# Substitutions in a nanobody against a DUF3572 protein

The target was a DUF3572 domain-containing protein from Rhizobiaceae.

Target sequence: MKNRDIPADAEATAVAVLGWLANEPEMLSRFLALSGVQPTQLRRAVGDPAFLAGMLEFLMQHEPTLMEFCTATDTKPETVVEAYHRYAGPSFDSADF

Starting nanobody, numbered sequentially: EVQLVESGGGLVQAGGSLRLSCAASGFTGIILVTDWYRQAPGKQRVVVASIFVVGDIDYSNSVKGRFTISRDNAKNTVYLQMNSLKPEDTAVYYCAALEVIKAIGKVLSYWGQGTQVTVSS

Predicted structure:
């Protein structure tokens, strides 16, 4: 159970994005609306790799937004991309080859 | 250190009302969501109402239209107004919160001690 595919650095990155979005109320609202996650579901959702993958993907799909996060948190864009791949899991990664 | 303290529980007759309070202290990060859960005797703890940091609110179907969650940021307090109470609402009600502390990259979960609500028929 604790032996997941998700390394600690990927988890820390995902949590940093979540914390940054928490200070960006319009952007957070848009992401939550797109995800379909209701307030009663958020506690469960933050432990779900699929939700965190969707959050990272949301950030990655608009380069200015990604760069704003990276600048605000002193994070490299490739670190976000790497975290996304760790959360997306093997079924998505099978398209890598 | 984070603390959530519930108050306002008690005994009330069916059809009556109660207002629960959850006073929060010790947070250093941002509260993403504050929830009210309840646990009836012999049952698992289930969410009944939640409020996001951005103000969006949701309810379980069993309480929709009867319960209202609200927040007073000046007092760091979240309320649950419970109207039209039914015996089925009898439970221990818990306040819960998720805090994001971006400086340490953690999401932290907190629970209050609970307050008993008993609705007599």
């Amino acid at each position: 159970m604790k032996n997941r595919d998700i390394p600690a650095d990927a988890e820390a990155t995902a949590v940093a994005v979540l914390g940054w979005l928490a200070n960006e109320p319009e952007m957070l609202s848009r992401f939550l609306a797109l995800s379909g996650v209701q307030p009663t579901q958020l506690r469960r959702a933050v432990g779900d790799p699929a939700f965190l993958a969707g959050m990272l993907e949301f950030l990655m799909q608009h380069e200015p937004t990604l760069m704003e996060f990276c600048t605000a948190t002193d994070t490299k864009p490739e670190t976000v991309v790497e975290a996304y791949h760790r959360y997306a899991g093997p079924s998505f990664d099978s398209a890598d080859f | 250190e984070v603390q959530l303290v519930e108050s306002g529980g008690g005994l009330v007759q069916a059809g009556g009302s109660l207002r629960l309070s959850c006073a929060a202290s010790g947070f250093t990060g941002i509260i993403l969501v504050t929830d009210w859960y309840r646990q009836a005797p012999g049952k698992q703890r289930v969410v009944v109402a939640s409020i996001f940091v951005v103000g969006d609110i949701d309810y379980s179907n069993s309480v929709k239209g009867r319960f209202t969650i609200s927040r007073d940021n000046a007092k760091n307090t979240v309320y649950l107004q419970m109207n039209s109470l039914k015996p089925e609402d009898t439970a221990v009600y818990y306040c819960a919160a998720l805090e994001v502390i971006k400086a340490i990259g953690k999401v932290l979960s907190y629970w209050g001690q609970g307050t008993q609500v008993t609705v007599s028929s």

Every structure and effect described here came from computational prediction, not from measurement.

## CDR1 and CDR3 against the target helices

The first mutant changed nanobody Val33 to Ile and Val100 to Thr. Val33 had touched target Leu42, and Val100 target Leu18 and Gly19. Predicted binding was weaker than for the starting design, which remained the baseline. Ile33 added target Pro39, but Thr100 only grazed target Gly19. Lost nonpolar contact may have been responsible, although neither substitution was tested alone.

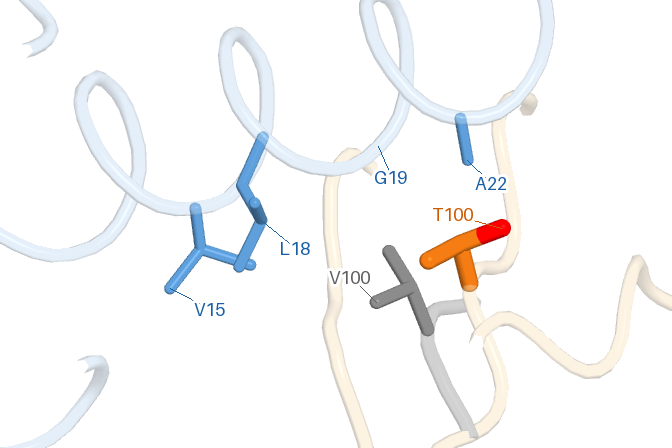
Val100 to Thr, with the old side chain gray, the new one orange and target Val15, Leu18, Gly19 and Ala22 blue. Each close-up shows one of several predicted models, with close polar atoms joined by dashes; the discussion ignores those that don't recur across predictions.

Ile30, which lay against target Ala22 and Asn23, was changed to Ser. Predicted binding was about the same, and the baseline stood. Serine still touched target Ala22 and hydrogen-bonded to target Asn23, perhaps compensating for its smaller surface.

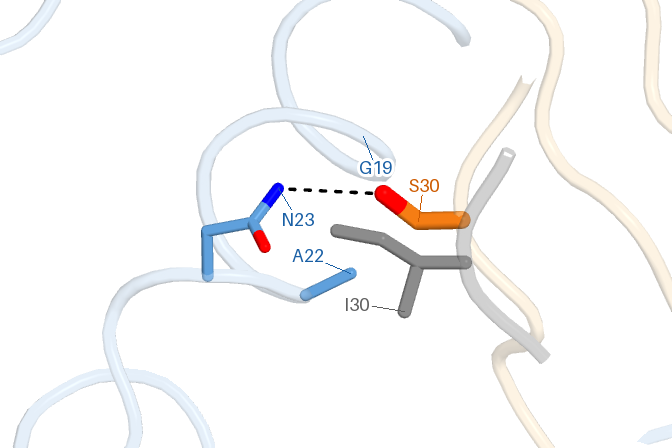
Ile30 to Ser beside target Gly19, Ala22 and Asn23.

Leu98 to Asp replaced a side chain resting on target Arg43 and Val46. The mutant was predicted to bind far more weakly, and no reliable complex emerged. Despite the nearby arginine, a carboxylate probably suited this partly nonpolar site poorly.

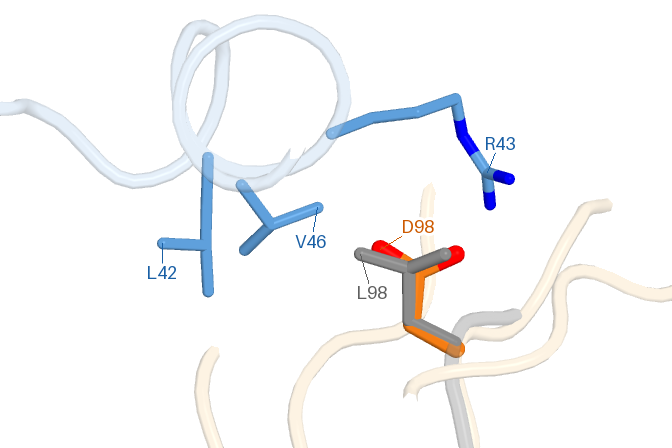
Leu98 to Asp, overlaid on the baseline pose, with target Leu42, Arg43 and Val46.

Ile30 to Gln was combined with Leu32 to Asp. The isoleucine had contacted target Ala22 and Asn23, and the leucine target Leu18. Predicted binding was much weaker, and the nanobody could not be placed with confidence. Burying a charge against leucine was a plausible cause, but the two effects could not be separated.

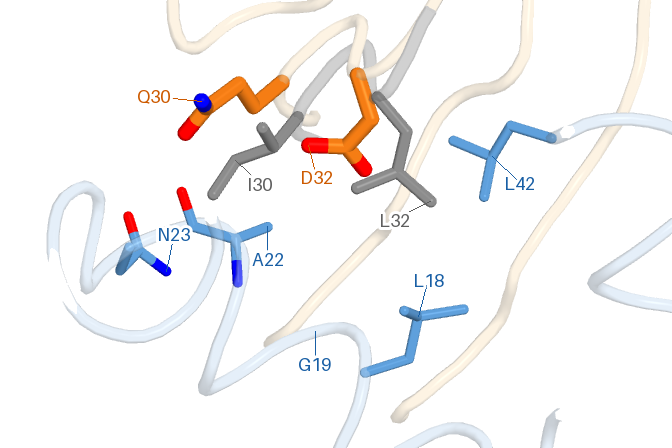
Ile30 to Gln and Leu32 to Asp, overlaid on the baseline pose, near target Leu18, Ala22 and Asn23.

## CDR2 and the neighbouring loops

Asp58, which touched target Pro39 and hydrogen-bonded to target Thr40, was lengthened to Glu. This weakened predicted binding. Glu58 reached target Gln38 but lost the hydrogen bond, suggesting that the placement of the carboxylate mattered.

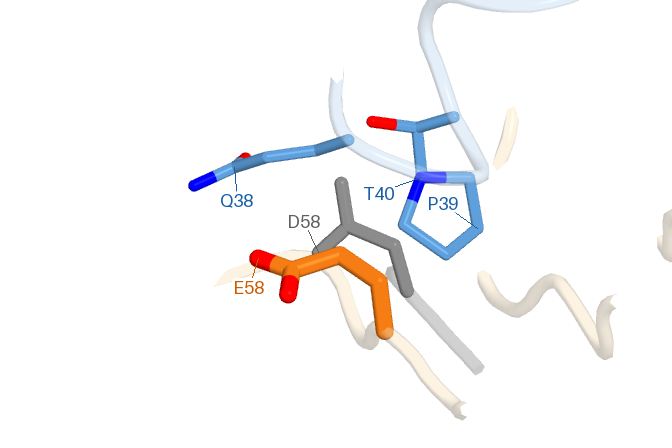
Asp58 to Glu beside target Gln38, Pro39 and Thr40.

Val54 to Thr was paired with Val107 to Ile. Val54 had met target Pro25 and Leu28, and Val107 target Val15. The mutant was predicted to bind more tightly and became the baseline. Thr54 lay against target Leu28 and Ser29, while Ile107 spanned target Val15, Leu18 and Val46. Fuller coverage of that hydrophobic patch may have helped, though the gain belonged to the pair.

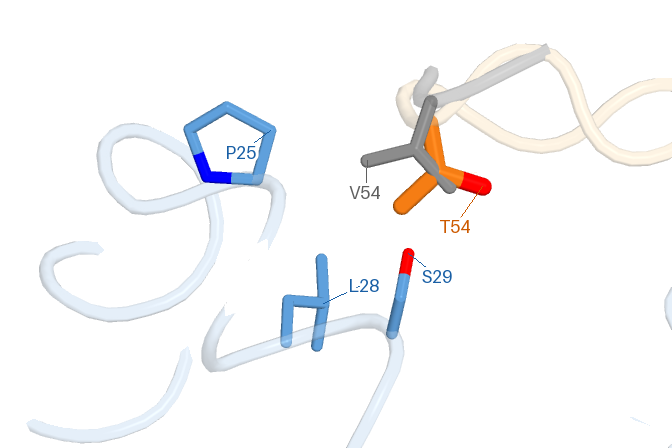
Val54 to Thr beside target Pro25, Leu28 and Ser29.

Ile31, which had no persistent contact with the target, was shortened to Val. Predicted binding scarcely changed, and Ile31 was retained. Valine also made no lasting contact, which probably explained the tolerance.

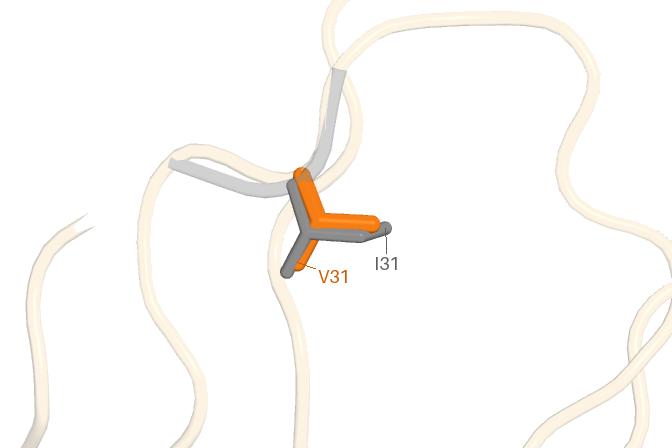
Ile31 to Val, with no target residue near enough to draw.

Asp35 to His altered a residue that formed a salt bridge with target Arg43. Predicted binding became far weaker, with no dependable model of the complex. Histidine, being bulkier and mostly neutral, presumably could not replace the charge pairing.

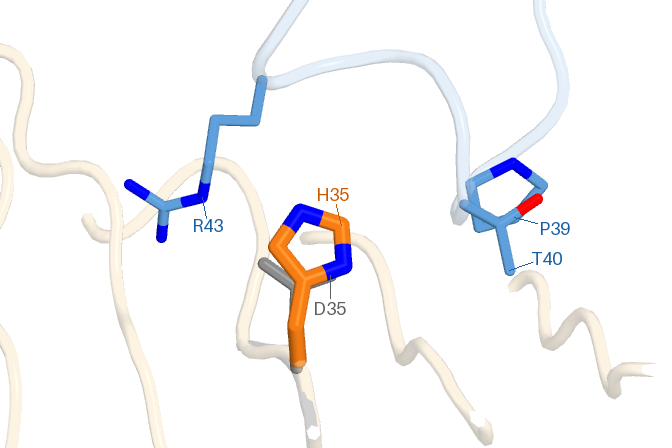
Asp35 to His, overlaid on the baseline pose, with target Pro39, Thr40 and Arg43.

Thr54, in contact with target Leu28 and Ser29, was changed to Met. The mutant was predicted to bind more weakly. Methionine kept both neighbours and added target Pro25 and Leu32, while nanobody Phe52 lost target Gln38. The wider contact did not explain the result, although a long, flexible side chain may have been costly to accommodate.

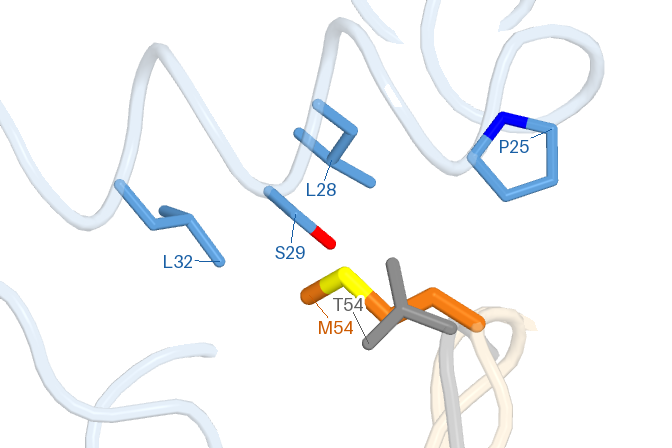
Thr54 to Met among target Pro25, Leu28, Ser29 and Leu32.

Tyr59, which only brushed target Thr40, was replaced with Gln. Predicted binding was similar, so the baseline was kept. Glutamine made the same marginal contact, as expected of a peripheral position.

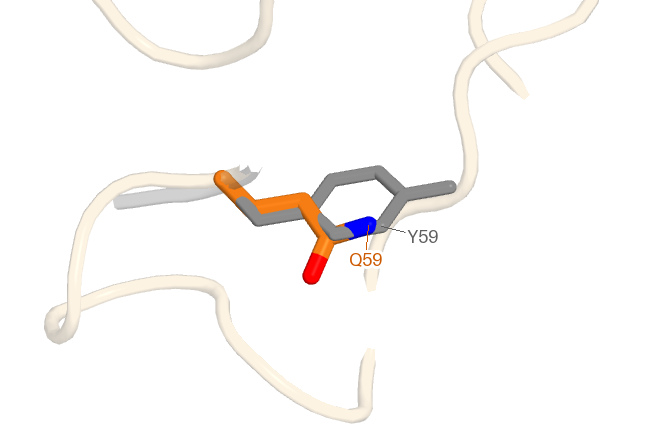
Tyr59 to Gln, with no target residue within drawing distance.

## Along CDR3

Ile107 to Leu exchanged isomers against target Val15, Leu18 and Val46. Predicted binding held steady, and Ile107 stayed. Leucine reached the same residues, so the exact branching appeared unimportant.

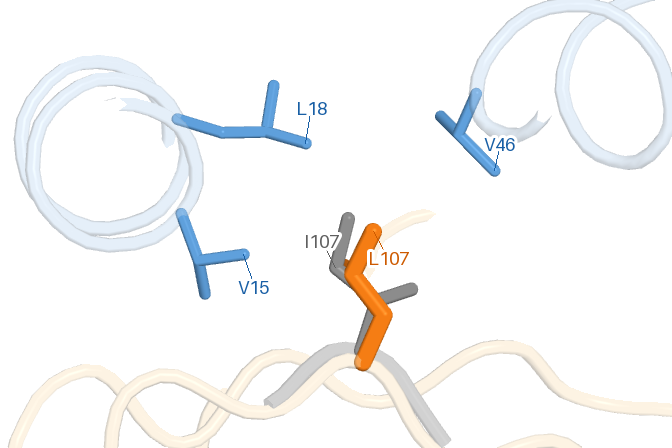
Ile107 to Leu against target Val15, Leu18 and Val46.

Leu98, now touching target Leu42, Arg43 and Val46, was enlarged to Trp. The mutant was predicted to bind much more weakly. Of those partners, tryptophan kept only Arg43, and the nanobody shifted, separating its Val33 from target Leu42 and its Val47 from target Thr40. The indole was probably too large for the site.

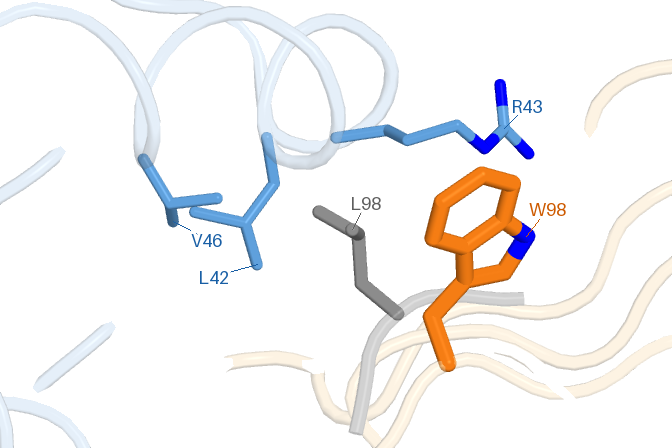
Leu98 to Trp beside target Leu42, Arg43 and Val46.

Ala96, in glancing contact with target Arg43, was changed to Lys. Weaker binding was predicted. Lysine found no stable partner on the target, and the nanobody moved, losing contacts made by its Leu32, Val33 and Val47. Added bulk and positive charge near the arginine may have displaced it.

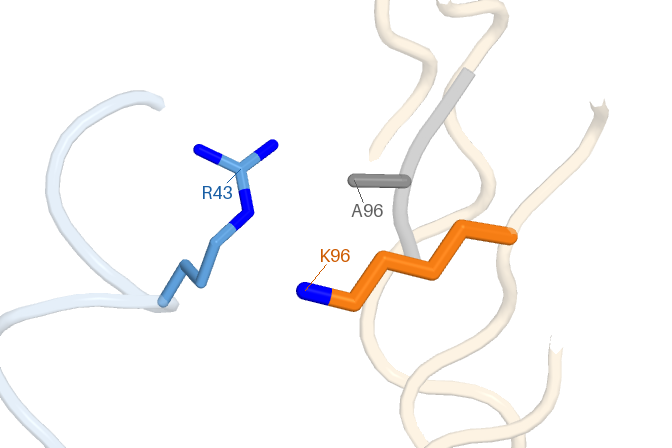
Ala96 to Lys near target Arg43.

Lys102 to Val replaced a residue that skimmed target Val15 and Ala16. Predicted binding was stronger, and the substitution joined the baseline. Val102 settled against target Ala16, while nanobody Ile30, Leu32 and Phe52 gained target Gly19, Leu42 and Leu28, respectively; some other contacts lapsed. A compact nonpolar group probably matched this helix surface better than a flexible, charged one.

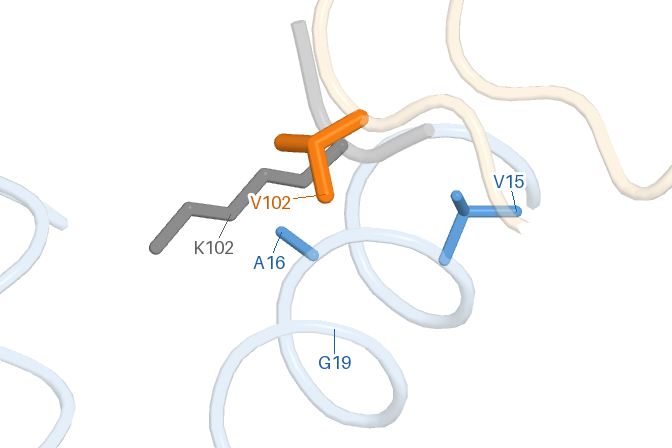
Lys102 to Val beside target Val15, Ala16 and Gly19.

## Around the target's Pro39 to Val46 segment

Asp58, still touching target Pro39 and hydrogen-bonded to target Thr40, was changed to Thr. The mutant was predicted to bind more weakly. Threonine touched only target Thr40, without the hydrogen bond, and nanobody Asp56 lost its bond to target Ser29. As with Glu58, missing polar interactions were a likely cause.

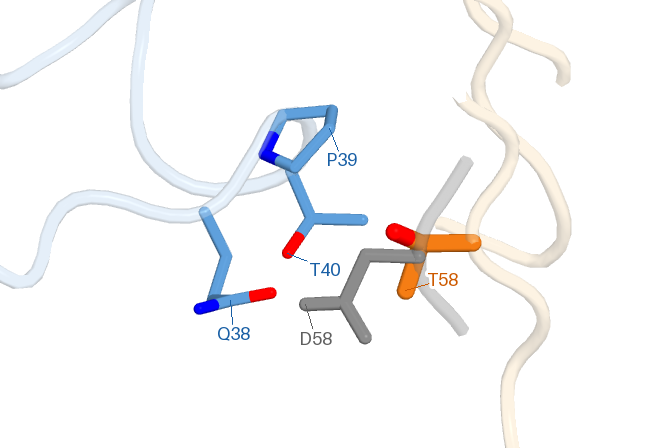
Asp58 to Thr beside target Gln38, Pro39 and Thr40.

Phe52, whose ring contacted target Leu28, Leu32, Pro39 and Leu42, was replaced with Ile. Tighter binding was predicted, and this mutant became the baseline. Ile52 retained only target Pro39 and Leu42, and nanobody Val33 lost target Leu42. The contacts did not account for the gain, though the smaller side chain may have fitted with less strain.

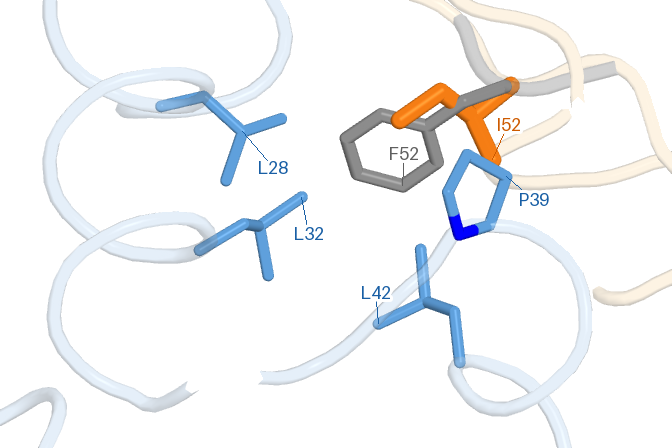
Phe52 to Ile among target Leu28, Leu32, Pro39 and Leu42.

Nanobody Leu32 to Val was combined with Leu98 to Phe. The former leucine had touched target Leu18 and Leu42, the latter target Arg43 and Val46. Predicted binding was far weaker. Val32 hardly reached target Leu42, whereas Phe98 met target Leu42, Arg43 and Val46. Target Arg43 lost its contact with nanobody Tyr37 and its hydrogen bond to nanobody Ser109. A gap at position 32, crowding at 98, or both could have been responsible.

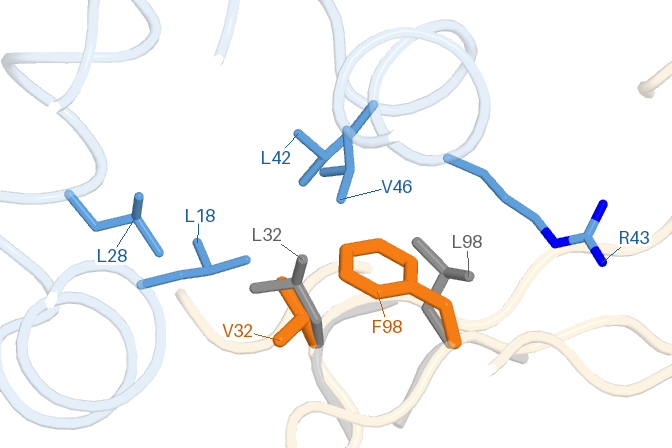
Leu32 to Val and Leu98 to Phe near target Leu18, Leu42, Arg43 and Val46.

Tyr59, still at the fringe of target Thr40, was changed to Arg. Predicted binding was essentially unaltered, and tyrosine was kept. Arginine likewise only grazed that threonine, again suggesting a minor role for the position.

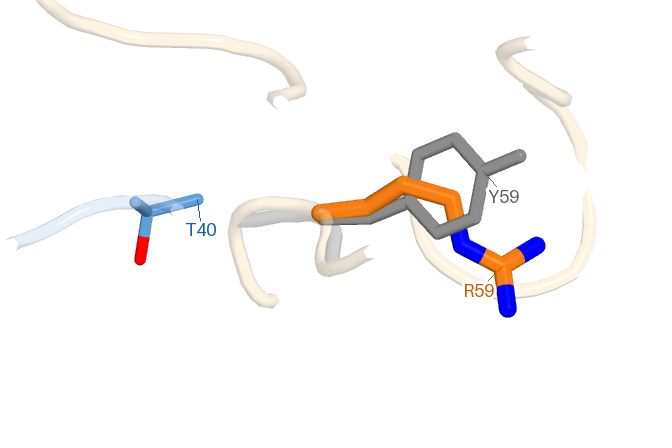
Tyr59 to Arg near target Thr40.

Asp58 to Glu was paired with Ile107 to Val. Asp58 had touched target Pro39 and bonded to target Thr40, while Ile107 had covered target Val15, Leu18 and Val46. The mutant was predicted to bind about as tightly as the baseline and was not adopted. Val107 lost target Leu18, but Glu58 added target Gln38 and this time hydrogen-bonded to target Thr40, including its backbone. These changes may have offset each other, or both may have mattered little in this background.

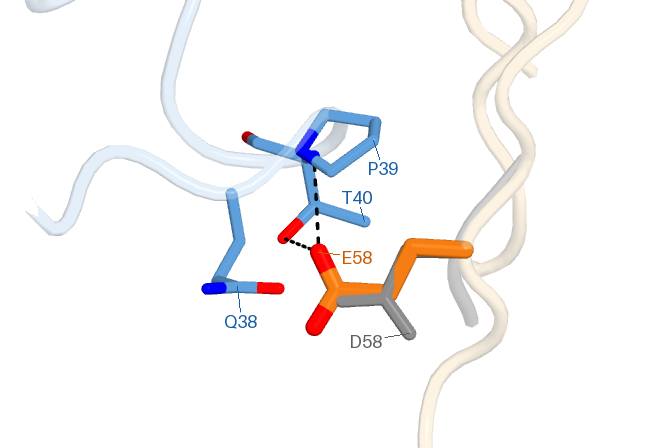
Asp58 to Glu with target Gln38, Pro39 and Thr40.

## The whole interface

The best design carried Phe52 to Ile, Val54 to Thr, Lys102 to Val and Val107 to Ile, and was predicted to bind far more tightly than the start, in a confidently modelled complex.

Final sequence: EVQLVESGGGLVQAGGSLRLSCAASGFTGIILVTDWYRQAPGKQRVVVASIIVTGDIDYSNSVKGRFTISRDNAKNTVYLQMNSLKPEDTAVYYCAALEVIVAIGKILSYWGQGTQVTVSS

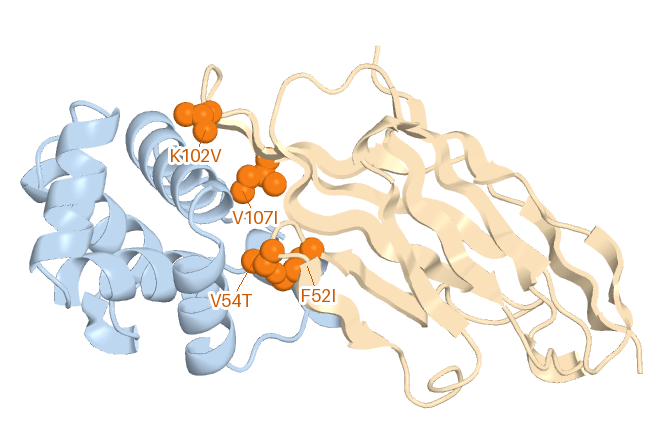
The final complex, with the target pale blue, the nanobody pale orange and side chains that differ from the start as orange spheres.

The predictions favored aliphatic side chains of moderate size over the target's nonpolar helix faces: Val102 on target Ala16, Ile or Leu at 107 across target Val15, Leu18 and Val46, and Ile52 on target Pro39 and Leu42. Leu98, against target Arg43 and Val46, was strongly preferred to Asp or Trp. Nanobody Leu32 and Val100 covered target Leu18, although the case for keeping them rested on double mutants.

Among polar residues, the predictions favored a carboxylate at 58 able to hydrogen-bond to target Thr40, and Asp over His at 35, although its earlier salt bridge to target Arg43 was not among the final contacts. That arginine was surrounded by nanobody Val33, Tyr37, Leu98, Ser109 and Trp111. Nanobody positions 31 and 59 tolerated the substitutions tried, and position 30 accepted Ser. The predictions disfavored charge or great bulk at 98, lysine at 96 and 102, methionine at 54, and substitutions at 58 that gave up the hydrogen bond.